The surface this antibody Fv covers is a helix with exposed hydrophobic side chains, together with the neighbouring strands and loops. It belongs to an mRNA-degrading endonuclease toxin of a MazEF toxin-antitoxin module from Streptosporangiaceae. All structures and outcomes here are computed rather than measured, so they may be mistaken.

Target: MSPGDVWIVKHPVYGSEQVVLLSGALYNRQARVVFAAPVRTLVDSQGYSVPLSRGGYAAIDSMRMLAREDLIEQAGRLEEMDVTQIKIVLSVIFDLDID

Starting design: VH: QVQLQQSGAELVKPGASVKLSCKASGYTFTEHALYWVKQRPGQGLEWIGEIYAGNGKTNFNEKFKSKATLTVDKSSSTAYMQLSSLTSEDSAVYYCTRPKWYQYWGQGTLVTVSA VL: DIQMTQSPASLSVSVGETVTITCRASENIRKFLAWYQQKQGKSPQLLVYAASKLADGVPSRFSGSGSGTQYSLKINSLQSEDFGSYYCQHHFNGQSTFGGGTKLEIK

In silico complex, binder last:
């Protein structure tokens, strides 16, 4: 499980939803929880949503923790260009200086 | 695979309006934004604004907020830009394009405003 | 709004030379910067995204660099097909700004 992986998860309101993993592969390997952002088809145009090449938007500032067992099924993986943009947005949200 | 086909050249008079089209194919139209870009002859590129095809939400360069109106027709996978109160400063090639990191460009539409 | 100052406005150079084009942003744009090539009569094409990452199919003689407010596009060993106009672009949070462009001409 690595950043950019897209998963289907159960949602108490919507039945199911797509998320994209944000947390790193090394962290995810041993962590009880992972960090993920919702993937939406109708999205706010504010700058913390990342448009995806596969379609839809990742709402990065709506990220949440998920228990590993809440991940039902992998639905794909984002392209490198999308993952790069997500990382830059994360660096803005967390005020990180990353080369 | 992804294609953006723009409408043909326009010759219009000052004070009139014009409506340009951009027909999308090769992807799920309602899951992407479209951007509009202006280029005057011998000049650089200017971003006009964006529209999210799924919900019709827009963002504009402040310079173009009163000049341009962006709409979509989901059933035909077509985006539109209407330019109002035309002046000679509006004579340009206008491009539609899909997000800057995933750039697919239309061929451009030449608009000429002439008395 | 963020301003992008691109320089030089034009260059006259020979095939085989190395060129550098620069963009300065009015504030820290955290590598939200792309470079485009536009040939006469054609639509722009993406060369570089995220300041330094080459788009698919772009020759390795192109490279982008920079951080903060200062960014550069470098073309090593210029080829005849590289002549045209080049633009930097910043886009974030519903705002997008192009640099003024650089026209690259054959000497």
């Amino acid at each position: 499980m690595s950043p950019g992986d897209v998963w289907i998860v159960k949602h108490p309101v919507y039945g199911s939803e797509q998320v994209v993993l944000l947390s790193g592969a090394l962290y995810n390997r041993q962590a009880r929880v992972v960090f993920a952002a919702p993937v939406r088809t109708l999205v706010d145009s504010q700058g913390y949503s990342v448009p995806l090449s596969r379609g839809g938007y990742a709402a990065i500032d709506s990220m949440r923790m998920l228990a590993r067992e809440d991940l039902i099924e992998q639905a794909g993986r984002l392209e490198e260009m999308d993952v790069t943009q997500i990382k830059i947005v994360l660096s803005v949200i967390f005020d990180l200086d990353i080369d | 695979q992804v294609q953006l086909q723009q409408s043909g050249a326009e010759l219009v008079k000052p004070g009139a309006s014009v409506k340009l089209s951009c027909k999308a194919s090769g992807y799920t139209f309602t899951e992407h934004a479209l951007y509009w870009v202006k280029q005057r002859p011998g000049q650089g590129l200017e971003w006009i604004g964006e529209i999210y095809a799924g919900n019709g939400k827009t963002n504009f360069n402040e310079k173009f907020k009163s000049k341009a109106t962006l709409t979509v027709d989901k059933s035909s996978s077509t985006a539109y830009m209407q330019l109002s109160s035309l002046t000679s400063e509006d004579s340009a090639v206008y491009y539609c394009t899909r997000p800057k990191w995933y750039q697919y460009w239309g061929q451009g539409t030449l608009v000429t405003v002439s008395a | 709004d963020i301003q992008m100052t691109q320089s030089p406005a034009s260059l006259s150079v020979s095939v085989g030379e190395t060129v550098t084009i620069t963009c300065r942003a009015s504030e820290n744009i955290r590598k939200f910067l792309a470079w485009y090539q536009q040939k006469q009569g054609k639509s722009p094409q993406l060369l570089v995204y995220a300041a330094s990452k080459l788009a698919d199919g772009v020759p390795s003689r192109f490279s982008g660099s920079g951080s903060g407010t200062q960014y550069s596009l470098k073309i090593n060993s210029l080829q005849s097909e590289d002549f045209g106009s080049y633009y930097c672009q910043h886009h974030f949070n519903g705002q997008s700004t192009f640099g003024g462009g650089t026209k690259l001409e054959i000497k």

Binder residues carry H: for the heavy chain or L: for the light, numbered sequentially along each chain. Target residues have no prefix. Each trial edits the running best and is compared with it.

Q: What do H:Glu31Asp and L:Arg30Lys do together? H:Glu31 lies against Gly55 and shares a backbone hydrogen bond with Gly56. L:Arg30 touches Val92, forms a salt bridge with Asp95 and hydrogen-bonds to the Leu96 backbone.

A: Predicted affinity decreases, and the edits are dropped. The variant cannot be placed reliably on the target. Both edits preserve charge but shorten the side chain, so reach may matter.

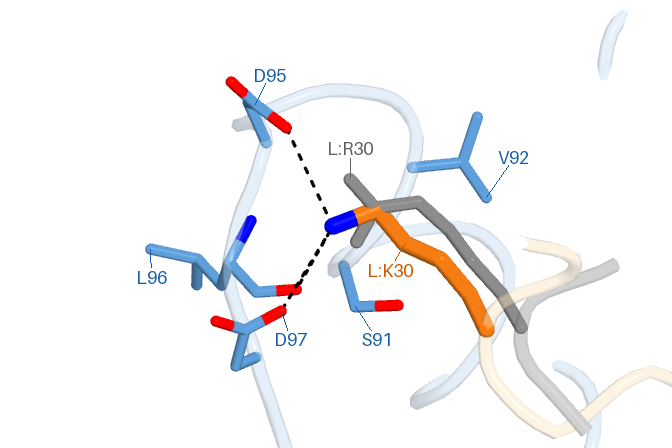
L:Arg30Lys near Val92, Asp95 and Leu96, with the old side chain gray, the new one orange and target residues blue. The close-ups each come from a single predicted structure, whose polar contacts are dashed; the description keeps to bonds found in a majority of the models.

Q: How do H:Tyr102Met and L:Tyr49Leu fare? H:Tyr102 has no steady contact with the target, while the framework residue L:Tyr49 rests on Met81 and Thr84 in the helix.

A: The modelled interaction gets much weaker, and neither is kept. No dependable pose emerges, and this trial alone cannot say which lost ring matters.

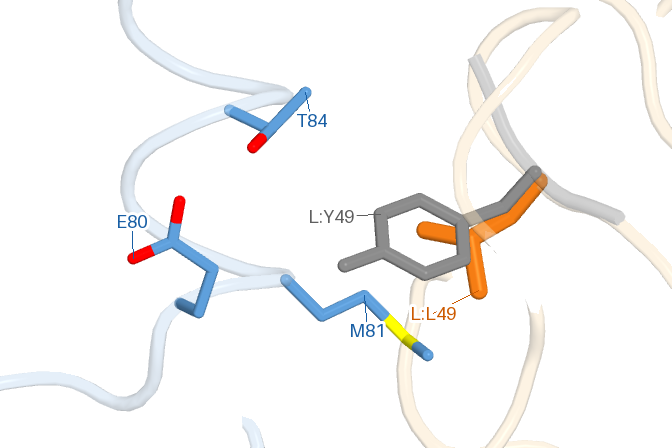
L:Tyr49Leu near Glu80, Met81 and Thr84, with the variant laid onto the earlier pose.

Q: What about L:Tyr49Leu alone, at that same contact with Met81 and Thr84?

A: It is predicted to destabilize the complex greatly and is dropped. The pose is again uncertain. This edit is enough to cause a large loss, probably because leucine cannot replace a broad, flat ring against the helix.

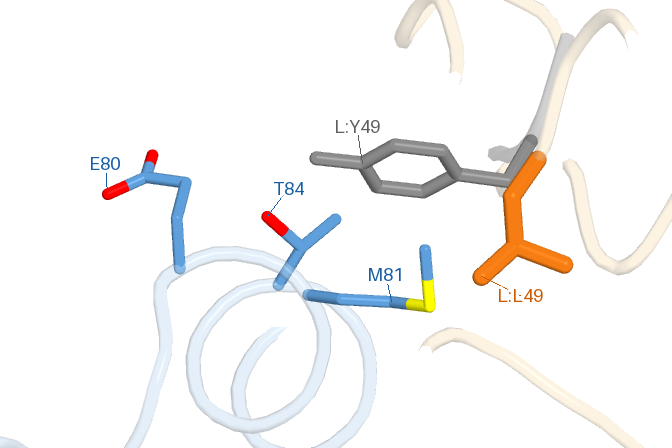
L:Tyr49Leu beside Glu80, Met81 and Thr84, overlaid on the earlier design's pose.

Q: What follows from H:Thr30Gln, where the threonine only grazes Thr41?

A: The variant scores below the running best and is set aside. It has no reliable pose, and so faint an original contact does not explain the loss.

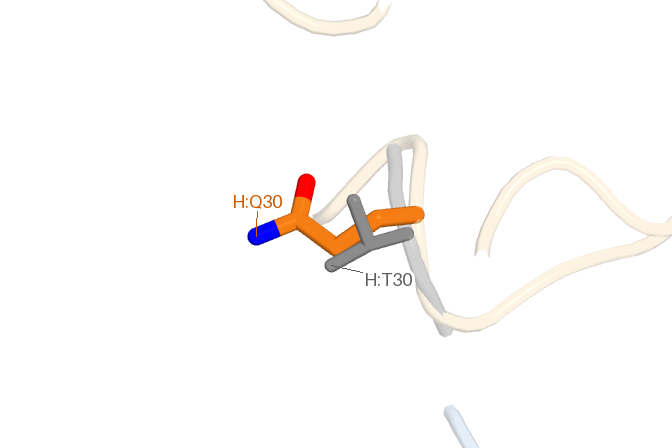
H:Thr30Gln, with no target residue close enough to draw.

Q: What happens with L:Arg30Tyr, at the arginine that meets Val92, Asp95 and the Leu96 backbone?

A: Predicted affinity increases, making this the running best. Tyrosine still covers Val92 and trades the salt bridge for a hydrogen bond to Asp95. Elsewhere, H:Trp101 gains contact with Ile88, L:Phe32 with Gln85 and L:Phe92 with Val92. A ring with a polar tip seems to suit this boundary between hydrophobic and acidic surface.

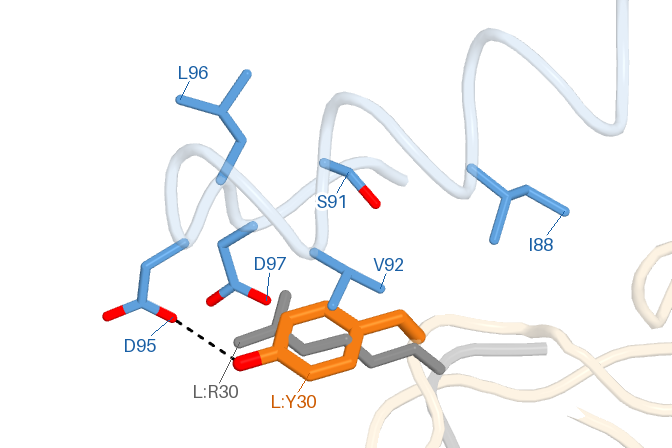
L:Arg30Tyr among Ser91, Val92, Asp95 and Leu96.

Q: How does the design respond to L:Phe32Trp with L:Asn93Phe? L:Phe32 sits on Gln85, Ile88 and Val89, and L:Asn93 lies against Gly47.

A: The modelled interaction gets stronger, and both edits carry forward. L:Trp32 covers Ile88, Val89 and Val92, while L:Phe93 reaches Tyr48, Ser49 and Val89. L:Tyr30 picks up Ser91, though L:Phe92 leaves Val92. The larger rings probably bury more hydrophobic surface, but their contributions cannot be separated.

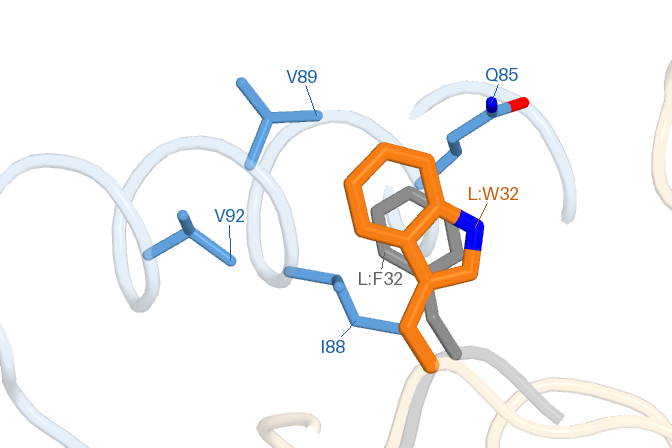
L:Phe32Trp beside Gln85, Ile88, Val89 and Val92.

Q: What is the effect of H:Ala33Ser and L:Tyr30Trp? The H:Ala33 backbone hydrogen-bonds to Tyr57. L:Tyr30 touches Ser91, Val92, Asp95 and Asp97, with a hydrogen bond to Asp95.

A: The pair is predicted to destabilize the complex and is not kept. Serine still bonds to Tyr57. Tryptophan touches Val92, Asp95 and Leu96 but lacks the Asp95 hydrogen bond. H:Glu31 and H:His32 also lose bonds to Gly56 and Tyr57, so the cost could arise on either chain.

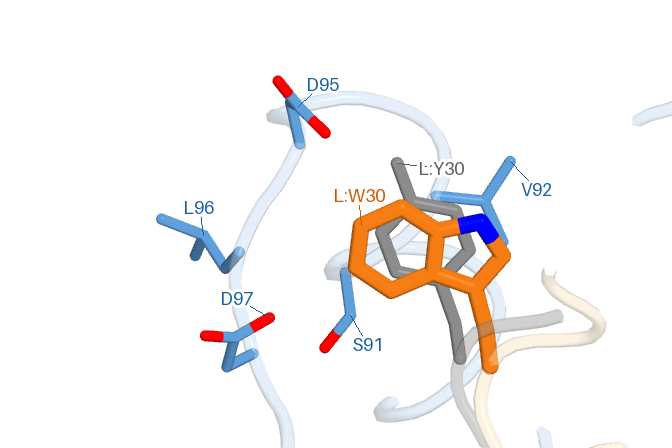
L:Tyr30Trp near Ser91, Val92, Asp95 and Asp97.

Q: What does H:Pro99Thr do, given that this CDR-H3 proline rests on Pro51?

A: Predicted affinity is essentially unchanged, and the proline stays. Threonine makes no lasting target contact, while H:Lys100 gains one with Gln85. The Pro51 contact may be minor, or the changes may offset each other.

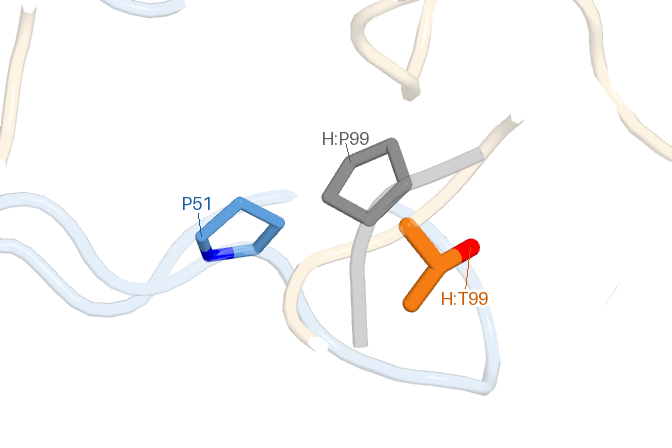
H:Pro99Thr next to Pro51.

Q: What comes of H:His32Phe with H:Lys100Pro? H:His32 makes a backbone hydrogen bond to Tyr57. H:Lys100 hydrogen-bonds to Ser53 and lies along Met81 and Asp82.

A: Predicted affinity increases greatly, and this becomes the running best. H:Phe32 lies against Ser53 and Gly55, and H:Pro100 against Ser53 and Met81. The gain comes despite lost hydrogen bonds and the loss of L:Lys53's contact with Thr84. Nonpolar packing around Ser53 and a stiffer CDR-H3 are both plausible reasons.

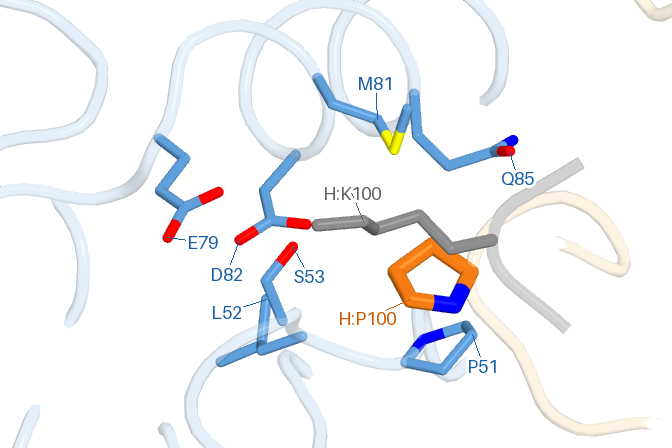
H:Lys100Pro near Ser53, Met81 and Asp82.

Q: How do H:Gly54Leu and L:Phe93His compare? H:Gly54 just brushes Leu42, and L:Phe93 contacts Tyr48, Ser49 and Val89.

A: They score below the running best and are dropped. Leucine gains Thr41 and Leu42, but histidine only skims Gln46 and Gly47, and L:Trp32 loses Gln85. The smaller, more polar ring may leave hydrophobic surface uncovered, although replacing glycine could also strain CDR-H2.

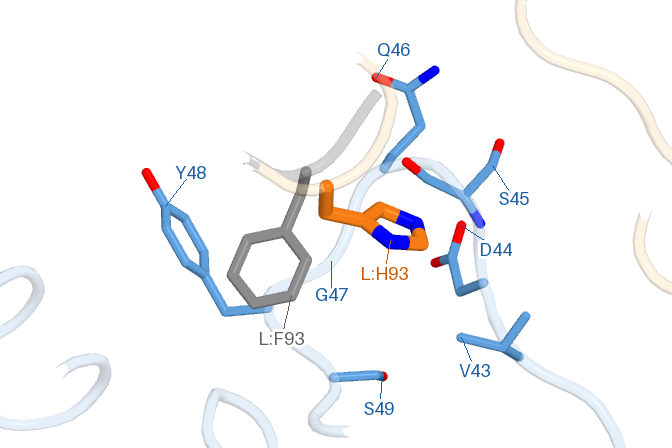
L:Phe93His near Gln46, Gly47, Tyr48 and Ser49.

Q: What if H:Phe32His and L:Trp32Phe restore the starting residues? H:Phe32 touches Ser53 and Gly55, while L:Trp32 now covers Gln85, Ile88 and Val89.

A: The modelled interaction gets weaker, so the running best stands. Histidine hydrogen-bonds to the Gly55 backbone but leaves Ser53. Phenylalanine keeps tryptophan's partners, yet H:Trp101 loses its hydrogen bond to Gln85. At least one of the replaced rings appears useful.

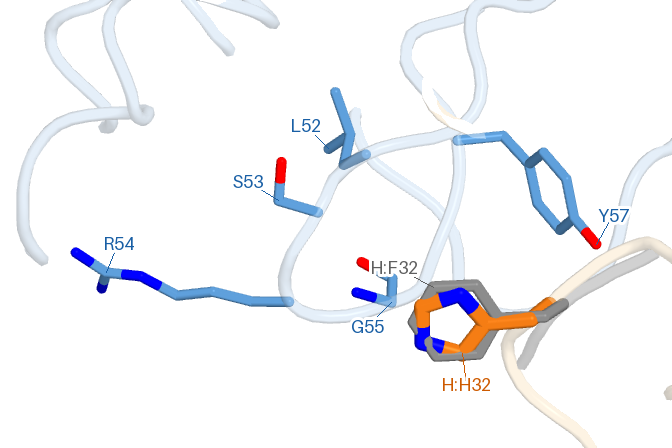
H:Phe32His beside Ser53, Gly55 and Tyr57.

Q: What results from L:Tyr30Lys and L:Tyr49Ser? L:Tyr30 lies over Ser91, Val92, Asp95 and Leu96 and bonds to Asp95. L:Tyr49 rests on Met81 and Thr84.

A: Predicted affinity decreases sharply, and both are discarded. Lysine forms salt bridges with Asp95 and Asp97, but serine has no steady contact, and the bond from H:Trp101 to Gln85 disappears. Given the earlier leucine result, losing L:Tyr49 is the likelier cause, and the salt bridges do not make up the loss.

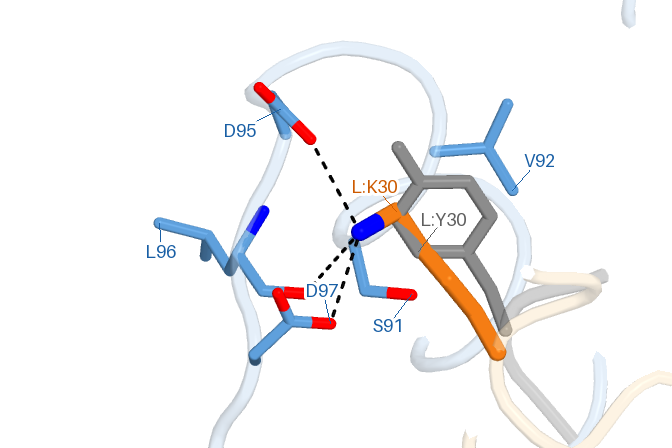
L:Tyr30Lys near Val92, Asp95, Leu96 and Asp97.

Q: What happens when H:Ala33Val accompanies L:Tyr30Leu? The alanine's backbone bonds to Tyr57, and the tyrosine spans Ser91, Val92, Asp95 and Leu96.

A: This variant scores far below the running best and is dropped. The binder shifts: valine's backbone bonds to Ser53, and H:Glu31 leaves Gly55 and Gly56 for a salt bridge with Arg54. Leucine retains only Val92. Crowding by the branched valine or loss of the tyrosine's hold could explain the movement.

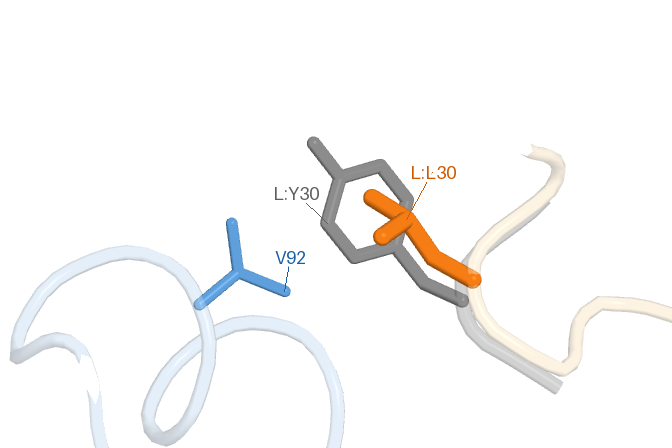
L:Tyr30Leu beside Val92, with the old binder laid onto the new pose.

Q: How do H:Arg98Lys and L:Phe93Trp fare? H:Arg98 hardly reaches Ser53, while L:Phe93 meets Tyr48, Ser49 and Val89.

A: Together they are predicted to destabilize the complex, and neither stays. Tryptophan keeps those partners and adds a hydrogen bond to the Ser49 backbone. Lysine has no steady contact, and H:Phe32 loses Ser53. The arginine may support the nearby loops, but the contacts do not settle the cause.

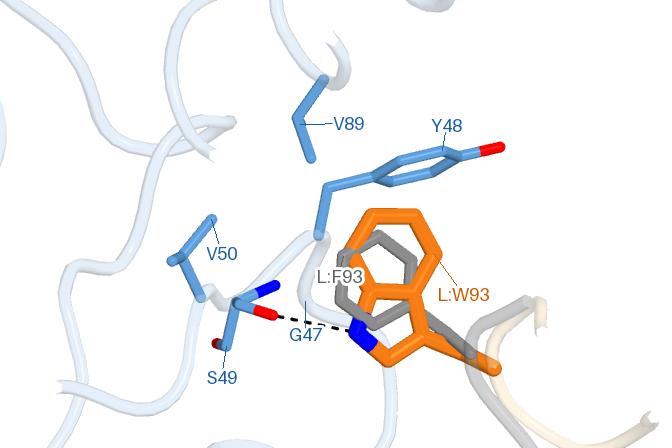
L:Phe93Trp near Tyr48, Ser49 and Val89.

Q: What do H:Gln103Leu and L:Trp32Leu change? H:Gln103 touches Met81, and L:Trp32 covers Gln85, Ile88 and Val89.

A: The modelled interaction gets weaker, and the edits are dropped. H:Leu103 only grazes Met81, L:Leu32 keeps just Ile88, and H:Trp101 loses its bond to Gln85. Both leucines are hydrophobic, but they seem to lack the shape to cover this helix.

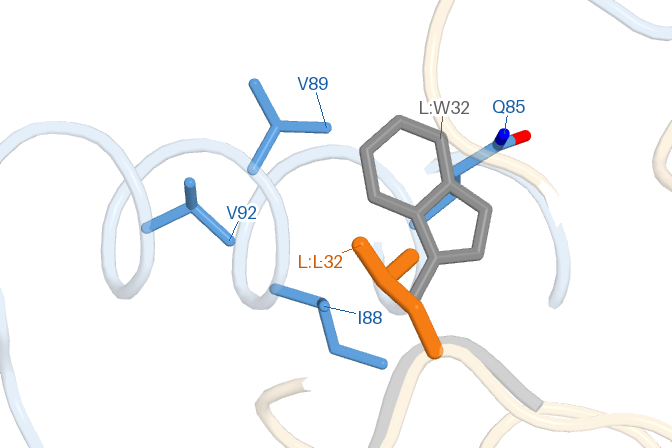
L:Trp32Leu beside Gln85, Ile88, Val89 and Val92.

Q: What is the effect of H:Phe32Tyr with L:Tyr30Ser? H:Phe32 lies on Ser53 and Gly55, and L:Tyr30 on Ser91, Val92, Asp95 and Leu96.

A: Predicted affinity decreases, leaving the running best in place. H:Tyr32 hydrogen-bonds to the backbones of Ser53 and Gly55, but serine only brushes Ile88 and Val92. The lost light-chain packing may outweigh the new bonds, though burying the added hydroxyl could carry its own cost.

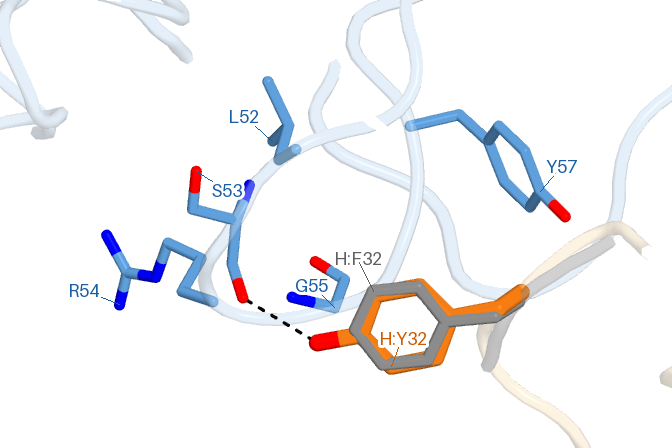
H:Phe32Tyr near Ser53, Gly55 and Tyr57.

The overall best design carries H:His32Phe, H:Lys100Pro, L:Arg30Tyr, L:Phe32Trp and L:Asn93Phe. It scores far above the start, and its interface is predicted with confidence.

Final design: VH: QVQLQQSGAELVKPGASVKLSCKASGYTFTEFALYWVKQRPGQGLEWIGEIYAGNGKTNFNEKFKSKATLTVDKSSSTAYMQLSSLTSEDSAVYYCTRPPWYQYWGQGTLVTVSA VL: DIQMTQSPASLSVSVGETVTITCRASENIYKWLAWYQQKQGKSPQLLVYAASKLADGVPSRFSGSGSGTQYSLKINSLQSEDFGSYYCQHHFFGQSTFGGGTKLEIK

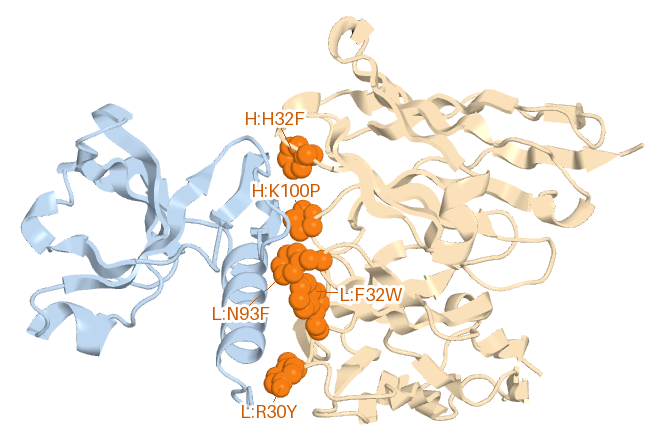
The whole final complex, with the target pale blue, the binder pale orange and side chains that differ from the start as orange spheres.

The predictions favor aromatic side chains along the target's helix: L:Tyr49 on Met81 and Thr84, and H:Trp101 and L:Trp32 around Gln85 and Ile88. Where Val92 meets Asp95, they favor L:Tyr30, which offers both a ring and a hydrogen bond. L:Phe92 and L:Phe93 cover Tyr48, with the latter also reaching Val89. Around Ser53, the nonpolar pair H:Phe32 and H:Pro100 is preferred, while the backbones of H:Glu31 and H:Ala33 bond to Gly56 and Tyr57.

The support is firmest for the tyrosines L:Tyr30 and L:Tyr49, since single edits isolate those positions; the other preferences rest on paired edits or modelled contacts. The predictions argue against replacing the helix-facing rings with leucine or serine, and against counting on extra salt bridges or hydrogen bonds to repay lost packing.